# Binding a tail protein along an exposed strand

A β-strand at the edge of a sheet poses a double chemical problem. Its backbone offers hydrogen bonds that demand precise alignment, while the side chains around it mix greasy surface with polar and acidic groups. The target here, a tail protein from metagenomes (possibly one domain of it), presents such a site.

Target sequence: MTVKIKSLSDGQLAATKGTLYTAPAATQTIIKSITLVNTNTTAETVNLYFTASGGTSRRIIPKNTSLPAGALLVMDNEVTLEAADIIEGDSTTTSVTDFVISGVENS

Starting binder, 76 residues: SEPLTPAERRMAREIIAALRRNGDDMAAFARSEEGQELLRRAREELGMPKMIIMPAMTPENLAATFRNYRRERERQ

Predicted structure:
């Protein structure tokens, strides 16, 4: 059986911590990669979080990581989500930092 | 400064070529299947750390970024 990694979610970060991806019901998700692209002309401060269902947000990249203008951040640390677990994120300025979350959904 | 390896040069050129095919739009590159595959290949072929930051760049600067991460790994 060949595991195929696919785009699970994409969008833009907000200035207030927000949900980027929710693992579907009856699904175990393995996050294989998260990329962030700062499309602004100044540096952005970014954060990414794992939050278990009913739990507290925990950072999965260093707190307040500086992402220079036009730069790409690649986070390849695998994160396993059970159903209803979420990935959250924020950046200094709303709607200037694109995200792509890639991985595998096993249901 | 430490020399660039052929693998670093080749991967940097491939990524920059793909960025050019996406209209020099890093966000479009990152959303594309080609971009995601190239990033996965860069990690595997160059042994990059779990998190890297690639500034907006030329092939030479990207290759140097890969070299600098390799040097940091080898220091540890």
């Amino acid at each position: 059986m060949t595991v195929k990694i696919k785009s699970l979610s994409d969008g833009q970060l907000a200035a207030t911590k927000g949900t980027l991806y929710t693992a579907p019901a009856a699904t175990q998700t393995i996050i294989k990669s998260i990329t962030l692209v700062n499309t602004n002309t100044t540096a952005e401060t970014v954060n990414l979080y794992f939050t278990a269902s009913g739990g507290t947000s925990r950072r999965i990249i260093p707190k307040n990581t500086s992402l220079p203008a036009g730069a790409l951040l690649v986070m390849d640390n695998e994160v396993t989500l059970e159903a209803a677990d979420i990935i959250e994120g924020d950046s200094t300025t709303t709607s200037v930092t694109d995200f792509v979350i890639s991985g595998v959904e096993n249901s | 400064s430490e020399p660039l390896t052929p693998a670093e040069r080749r991967m940097a050129r491939e990524i920059i070529a793909a960025l050019r095919r996406n209209g020099d739009d890093m966000a479009a590159f990152a959303r594309s299947e080609e971009g995601q595959e190239l990033l996965r290949r860069a990690r595997e072929e160059l042994g990059m750390p779990k998190m890297i930051i690639m500034p907006a760049m030329t092939p030479e600067n990207l290759a140097a970024t890969f070299r600098n991460y390799r040097r940091e790994r080898e220091r540890q």

All structures and effects on binding are computed estimates that no experiment has tested.

The binder pairs a short strand with target residues L72 to D76 and lays its second and third helices against the neighboring surface. Each mutant is made from, and compared with, the best design so far, called the current lead. Residues belong to the binder unless marked as the target's.

## The first helix and the paired strand

Problem: R9, in the first helix, has no persistent contact with the target. What does R to E at position 9 do?

Solution: The substitution is predicted to be beneficial, and this mutant becomes the current lead. E9 also stays clear of the target, while I52 and M54 lose side-chain contacts, so the interface does not explain the gain.

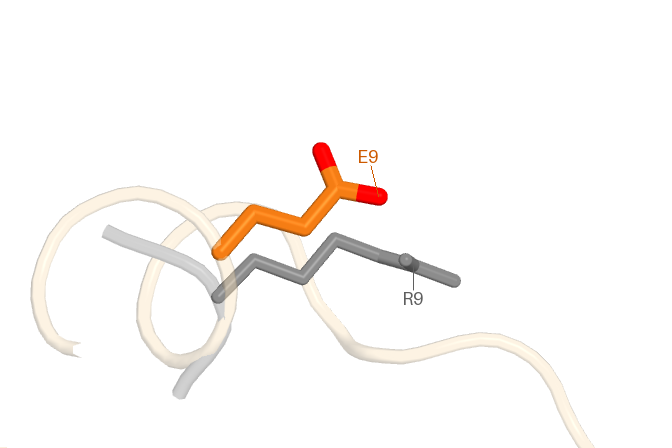
R to E at position 9, with the old side chain gray and the new one orange; target residues, blue in these close-ups, are too distant to appear. Only one of the repeated predictions is pictured each time, with dashes for its possible hydrogen bonds; only those that persist from model to model count as bonds in the text.

Problem: In the strand, I53 rests on target L73, and M54 forms a backbone hydrogen bond with target L72. How does I to T at position 53 fare together with M to I at position 54?

Solution: The modelled interaction gets stronger, and both substitutions are carried forward. T53 only grazes the target around L73, I54 keeps the backbone bond, and I52 regains side-chain contact with target V74 as L39 loses it. Both new residues are β-branched, which may favor a strand, but neither can be credited alone.

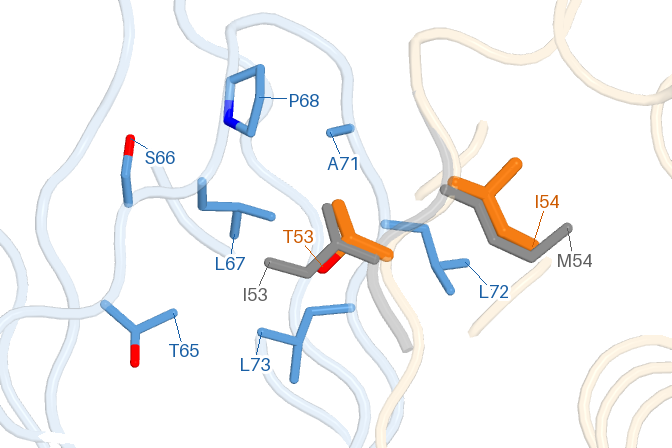
I to T at position 53 and M to I at position 54, near target L67, P68, A71, L72 and L73.

Problem: M51 sits against target I61, P62, L73 and M75, while T53 makes only glancing contacts. What follows from M to L at position 51 with T to I at position 53?

Solution: The pair is predicted to be neutral, so the current lead stays. L51 covers the same hydrophobic patch, and I53 settles on target L73. These nonpolar side chains seem to fit without adding a net advantage.

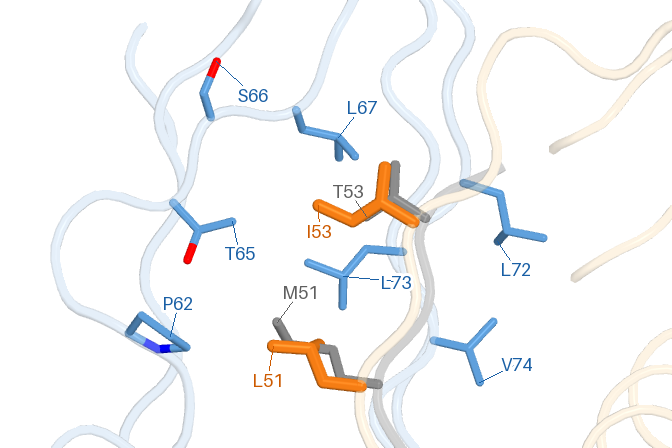
M to L at position 51 and T to I at position 53, near target P62, L67 and L73.

## The helical face and the loops flanking the strand

Problem: R40, in the third helix, just brushes target I5. What is the effect of R to I at position 40?

Solution: This mutant is much less likely to bind, by the model, and is dropped. I40 lies against target S33, and Q36 moves its hydrogen bond from target T35 to S102. A branched, greasy residue may suit this polar spot poorly compared with flexible arginine.

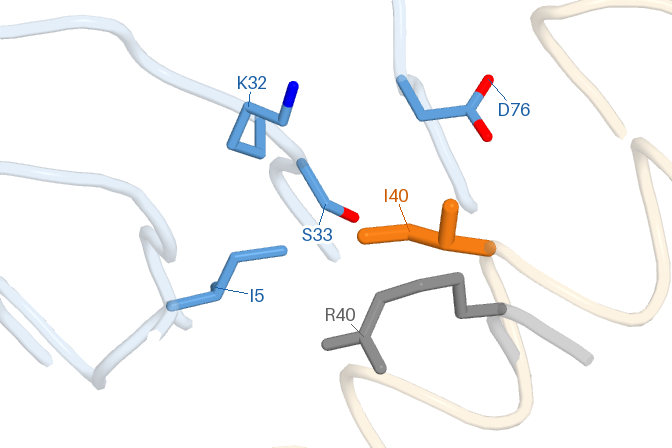
R to I at position 40, near target I5, K32, S33 and D76.

Problem: A27, in the second helix, touches target D98. R43, in the third, touches target V74 and forms a salt bridge with target D76. What happens with A to V at position 27 and R to D at position 43?

Solution: The combination is predicted to be strongly deleterious and is not kept. No reliable bound arrangement emerges. D43 could repel target D76, and V27 could crowd a close approach, but their effects cannot be separated.

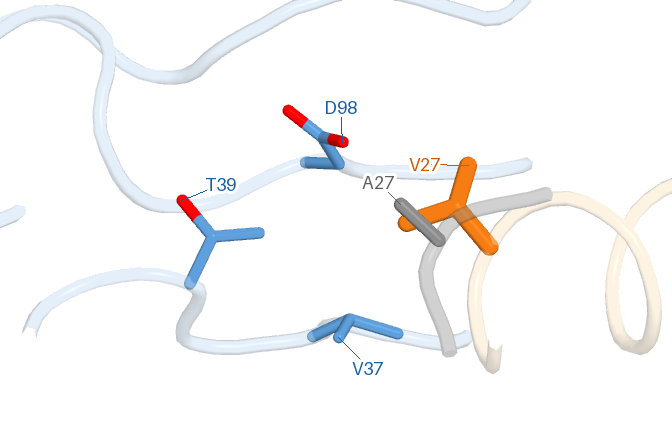
A to V at position 27, near target V37, T39 and D98.

Problem: R31 forms a salt bridge with target D98. In the loops, K50 lies along target D76 and N77 with a backbone bond to the former, A56 touches target G70, and M57 has no lasting partner. What comes of R to K at position 31, K to R at position 50, A to E at position 56 and M to R at position 57?

Solution: The set is expected to reduce affinity sharply and is discarded. The model cannot place this binder with confidence, leaving the cause unresolved. Positions 31 and 50 keep their charge, but that alone does not protect the complex.

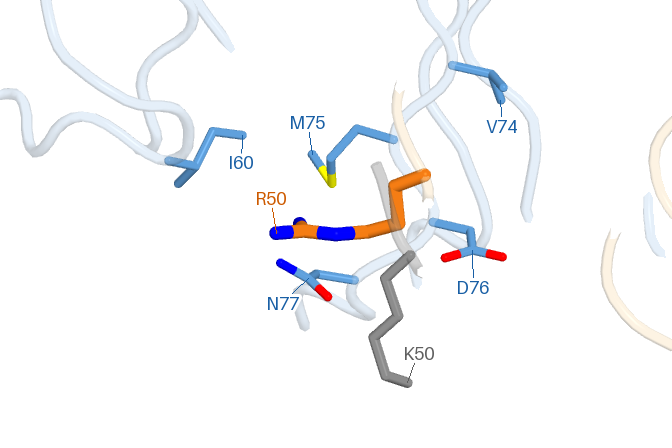
K to R at position 50, with the mutant laid onto the earlier design's pose near target V74, M75, D76 and N77.

Problem: K50 meets target D76 through both backbone bonding and close contact, and also touches target N77. What does K to G at position 50 do alone?

Solution: The modelled interaction gets much weaker, and lysine stays. G50 keeps the backbone bond but loses the other contacts, and A56 leaves target G70. Glycine probably loosens the entry to the strand, besides removing a positive charge near an aspartate.

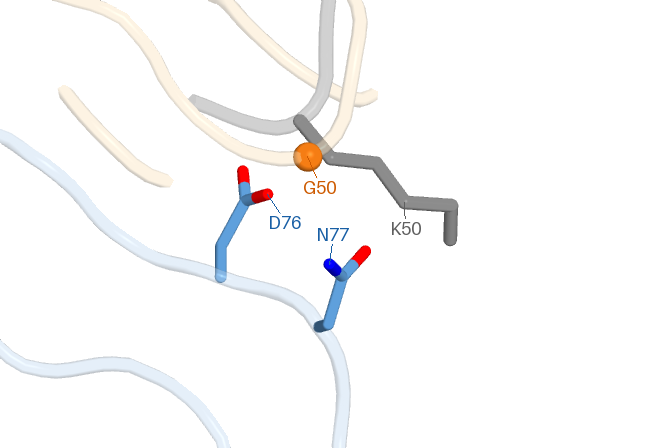
K to G at position 50, beside target D76 and N77.

Problem: The methyl group of A27 sits against target D98. How does A to Q at position 27 fare?

Solution: It is predicted to be strongly deleterious and is rejected. Q27 gains a hydrogen bond to target D98, but R31 shifts its salt bridge from that residue to target D10, and Q36 loses its bond to target T35. The larger side chain probably disturbs how the helices sit, at a cost the new bond cannot repay.

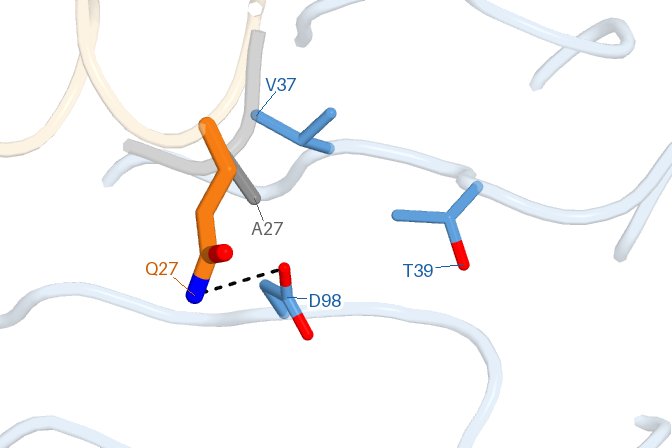
A to Q at position 27, near target V37, T39 and D98.

## The strand and its surroundings

Problem: I54 forms a backbone hydrogen bond with target L72. What is the effect of I to V at position 54?

Solution: The mutant is less likely to bind, by the model, so isoleucine remains. V54 retains the bond, while F29 loses contact with target L72. The shorter side chain may fill this region less well, though F29 loses the same contact in a neutral mutant above.

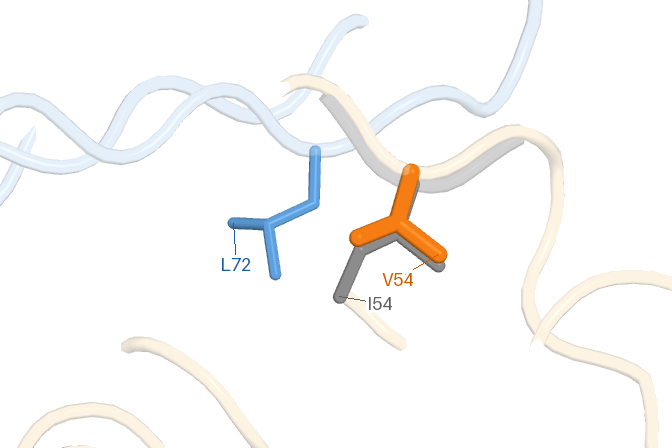
I to V at position 54, beside target L72.

Problem: M26 touches target L72, K50 borders target D76 and N77, M51 covers the patch around target I61, and A56 meets target G70. What results from M to L at position 26, K to G at position 50, M to I at position 51 and A to P at position 56?

Solution: Together they are expected to reduce affinity greatly, and none is kept. The model finds no dependable placement. G50 is already very costly alone and may suffice to explain this, so the others cannot be judged.

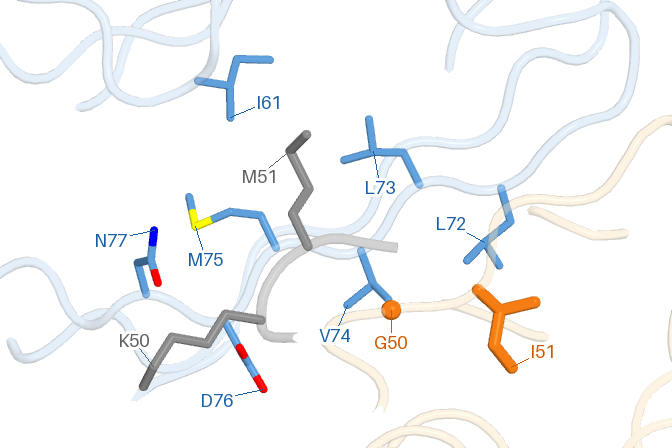
M to I at position 51 and K to G at position 50, with the mutant laid onto the earlier design's pose near target I61, L73, D76 and N77.

Problem: I15, in the first helix, and M48, in a loop, have no stable target contacts. M51 covers its hydrophobic patch, and T53 skims target L73. What happens with I to M at position 15, M to L at position 48, M to L at position 51 and T to I at position 53?

Solution: The modelled interaction gets stronger, making this the current lead. L51 keeps the patch, I53 contacts target L67 and L73, and A27 moves from target D98 to V37. The two strand substitutions are neutral as a pair, so M15 or L48 probably contributes, perhaps through the binder's internal packing, since neither gains a target contact.

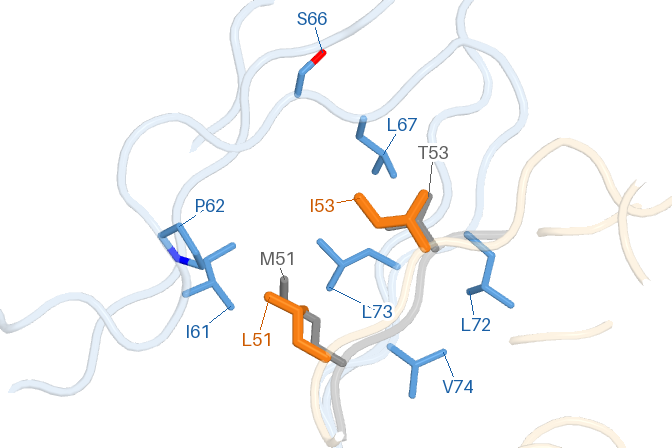
M to L at position 51 and T to I at position 53, near target I61, P62, L67 and L73.

Problem: A56, just past the strand, touches target G70. What does A to I at position 56 do?

Solution: It is predicted to be neutral and is not adopted. I56 touches the same glycine, while M26 and Q36 lose contacts with target V37 and S33, respectively. The extra bulk apparently finds no pocket to fill.

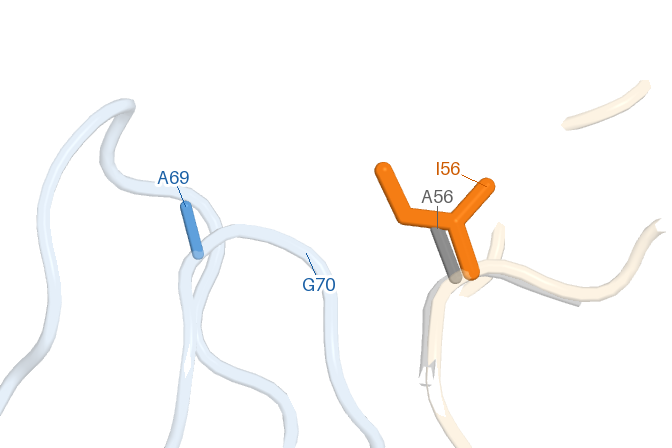
A to I at position 56, near target A69 and G70.

Problem: L51 nestles against target I61, P62, L73 and M75. What follows from L to A at position 51?

Solution: The substitution is expected to reduce affinity, and leucine stays. A51 loses the patch and only grazes target V74. A methyl group is probably too short to bury the surface that leucine and methionine both reach.

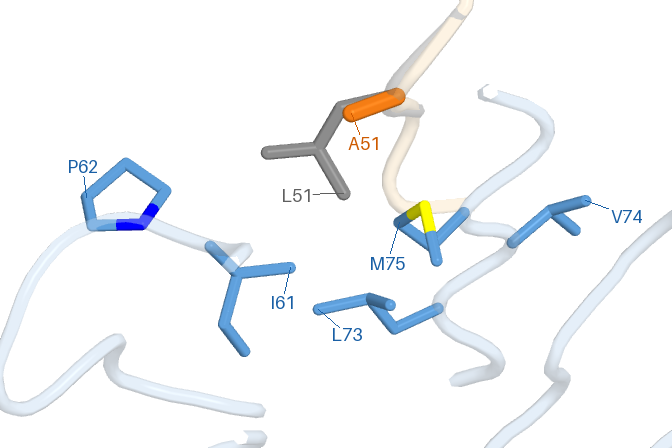
L to A at position 51, near target I61, P62, L73, V74 and M75.

## The charged contacts and the periphery

Problem: R31 pairs with target D98, while I52 meets target V74 through its backbone and side chain. How does R to M at position 31 fare with I to F at position 52?

Solution: The modelled interaction gets weaker, and both are set aside. M31 touches target D10 and V100 but cannot form a salt bridge, whereas F52 keeps both kinds of contact. The lost charge pair is a plausible cause, though the aromatic ring may also cost something.

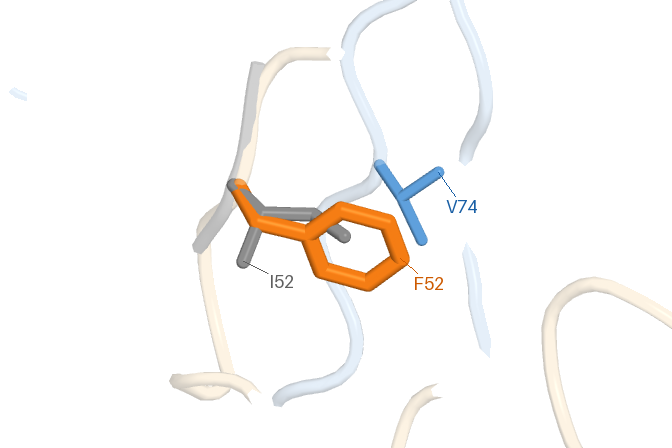
I to F at position 52, beside target V74.

Problem: R43 lies against target D76 and forms a salt bridge with it. What is the effect of R to S at position 43?

Solution: The mutant is about as likely to bind, by the model, and the current lead is unchanged. S43 hydrogen-bonds to the same aspartate, suggesting that a neutral donor can stand in for the charge.

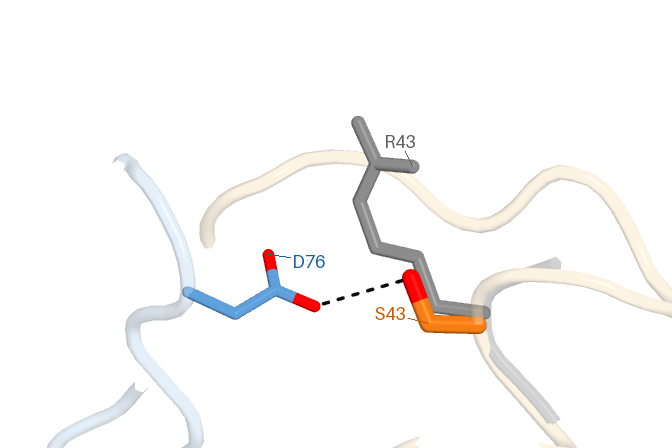
R to S at position 43, beside target D76.

Problem: A56 still rests on target G70. What comes of A to V at position 56?

Solution: It is predicted to be neutral, so alanine remains. V56 keeps that contact, and M26 loses target V37. As with isoleucine, added nonpolar bulk seems tolerated but unrewarded.

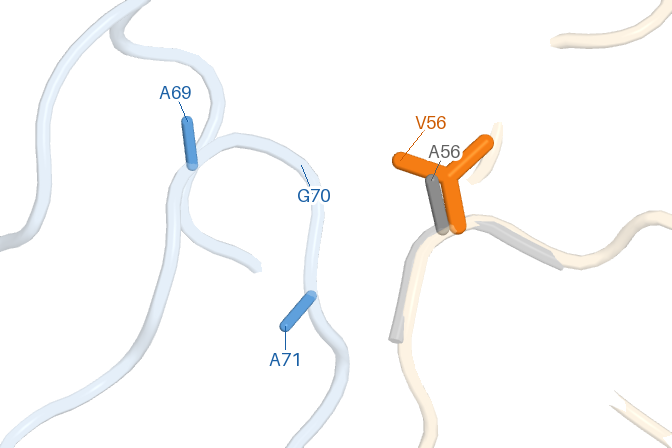
A to V at position 56, near target A69, G70 and A71.

Problem: L19, in the first helix, has no sustained contact with the target. What does L to F at position 19 do?

Solution: The substitution is expected to enhance affinity and is kept. F19 makes no lasting target contact either, so the interface offers no explanation. The ring may improve the binder's own core.

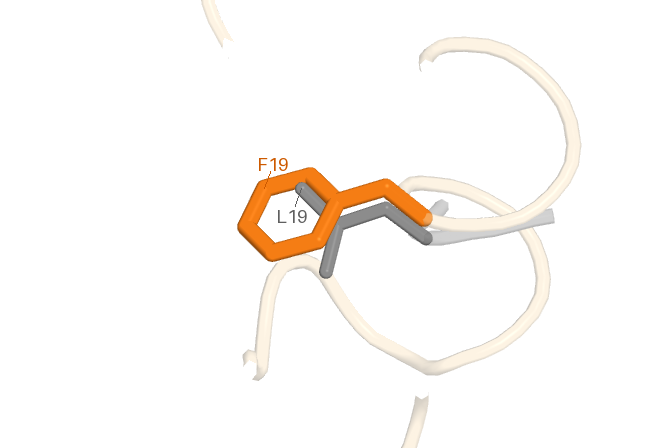
L to F at position 19, with no target residue close enough to be drawn.

## What the target wants

This last mutant is the best design overall, with a confidently modelled interface and much stronger predicted binding than the start. It carries E9, M15, F19, L48, L51 and I54, with position 53 back to isoleucine.

Final sequence: SEPLTPAEERMAREMIAAFRRNGDDMAAFARSEEGQELLRRAREELGLPKLIIIPAMTPENLAATFRNYRRERERQ

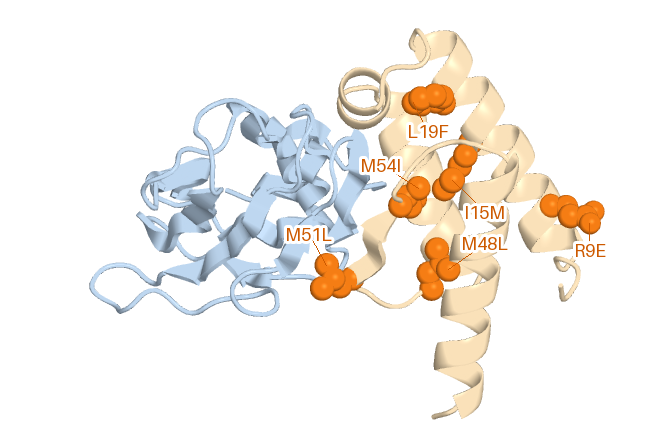
The final complex, with the target pale blue, the binder pale orange and side chains that differ from the start as orange spheres.

The predictions favor backbone pairing from binder positions 50, 52 and 54 to target D76, V74 and L72. Position 51 needs a sizeable nonpolar side chain, leucine or methionine, for the patch at target I61, P62, L73 and M75. Isoleucine is preferred to valine at 54, while 53 accepts isoleucine or threonine and 56 accepts alanine, valine or isoleucine.

On the helices, the favored design keeps nonpolar M26 and L39 over target L72, a small residue at 27, R31 toward target D98, polar Q36 by target S33 and T35, and arginine at 40. Position 43 can meet target D76 with either a positive charge or a neutral donor. Positions without direct contact, such as 9 and 19, also deserve attention.

The predictions argue against glycine at 50, alanine at 51, glutamine at 27 and isoleucine at 40. Less certainly, since these appear only in combinations, they discourage an acid at 43 and losing the charge at 31.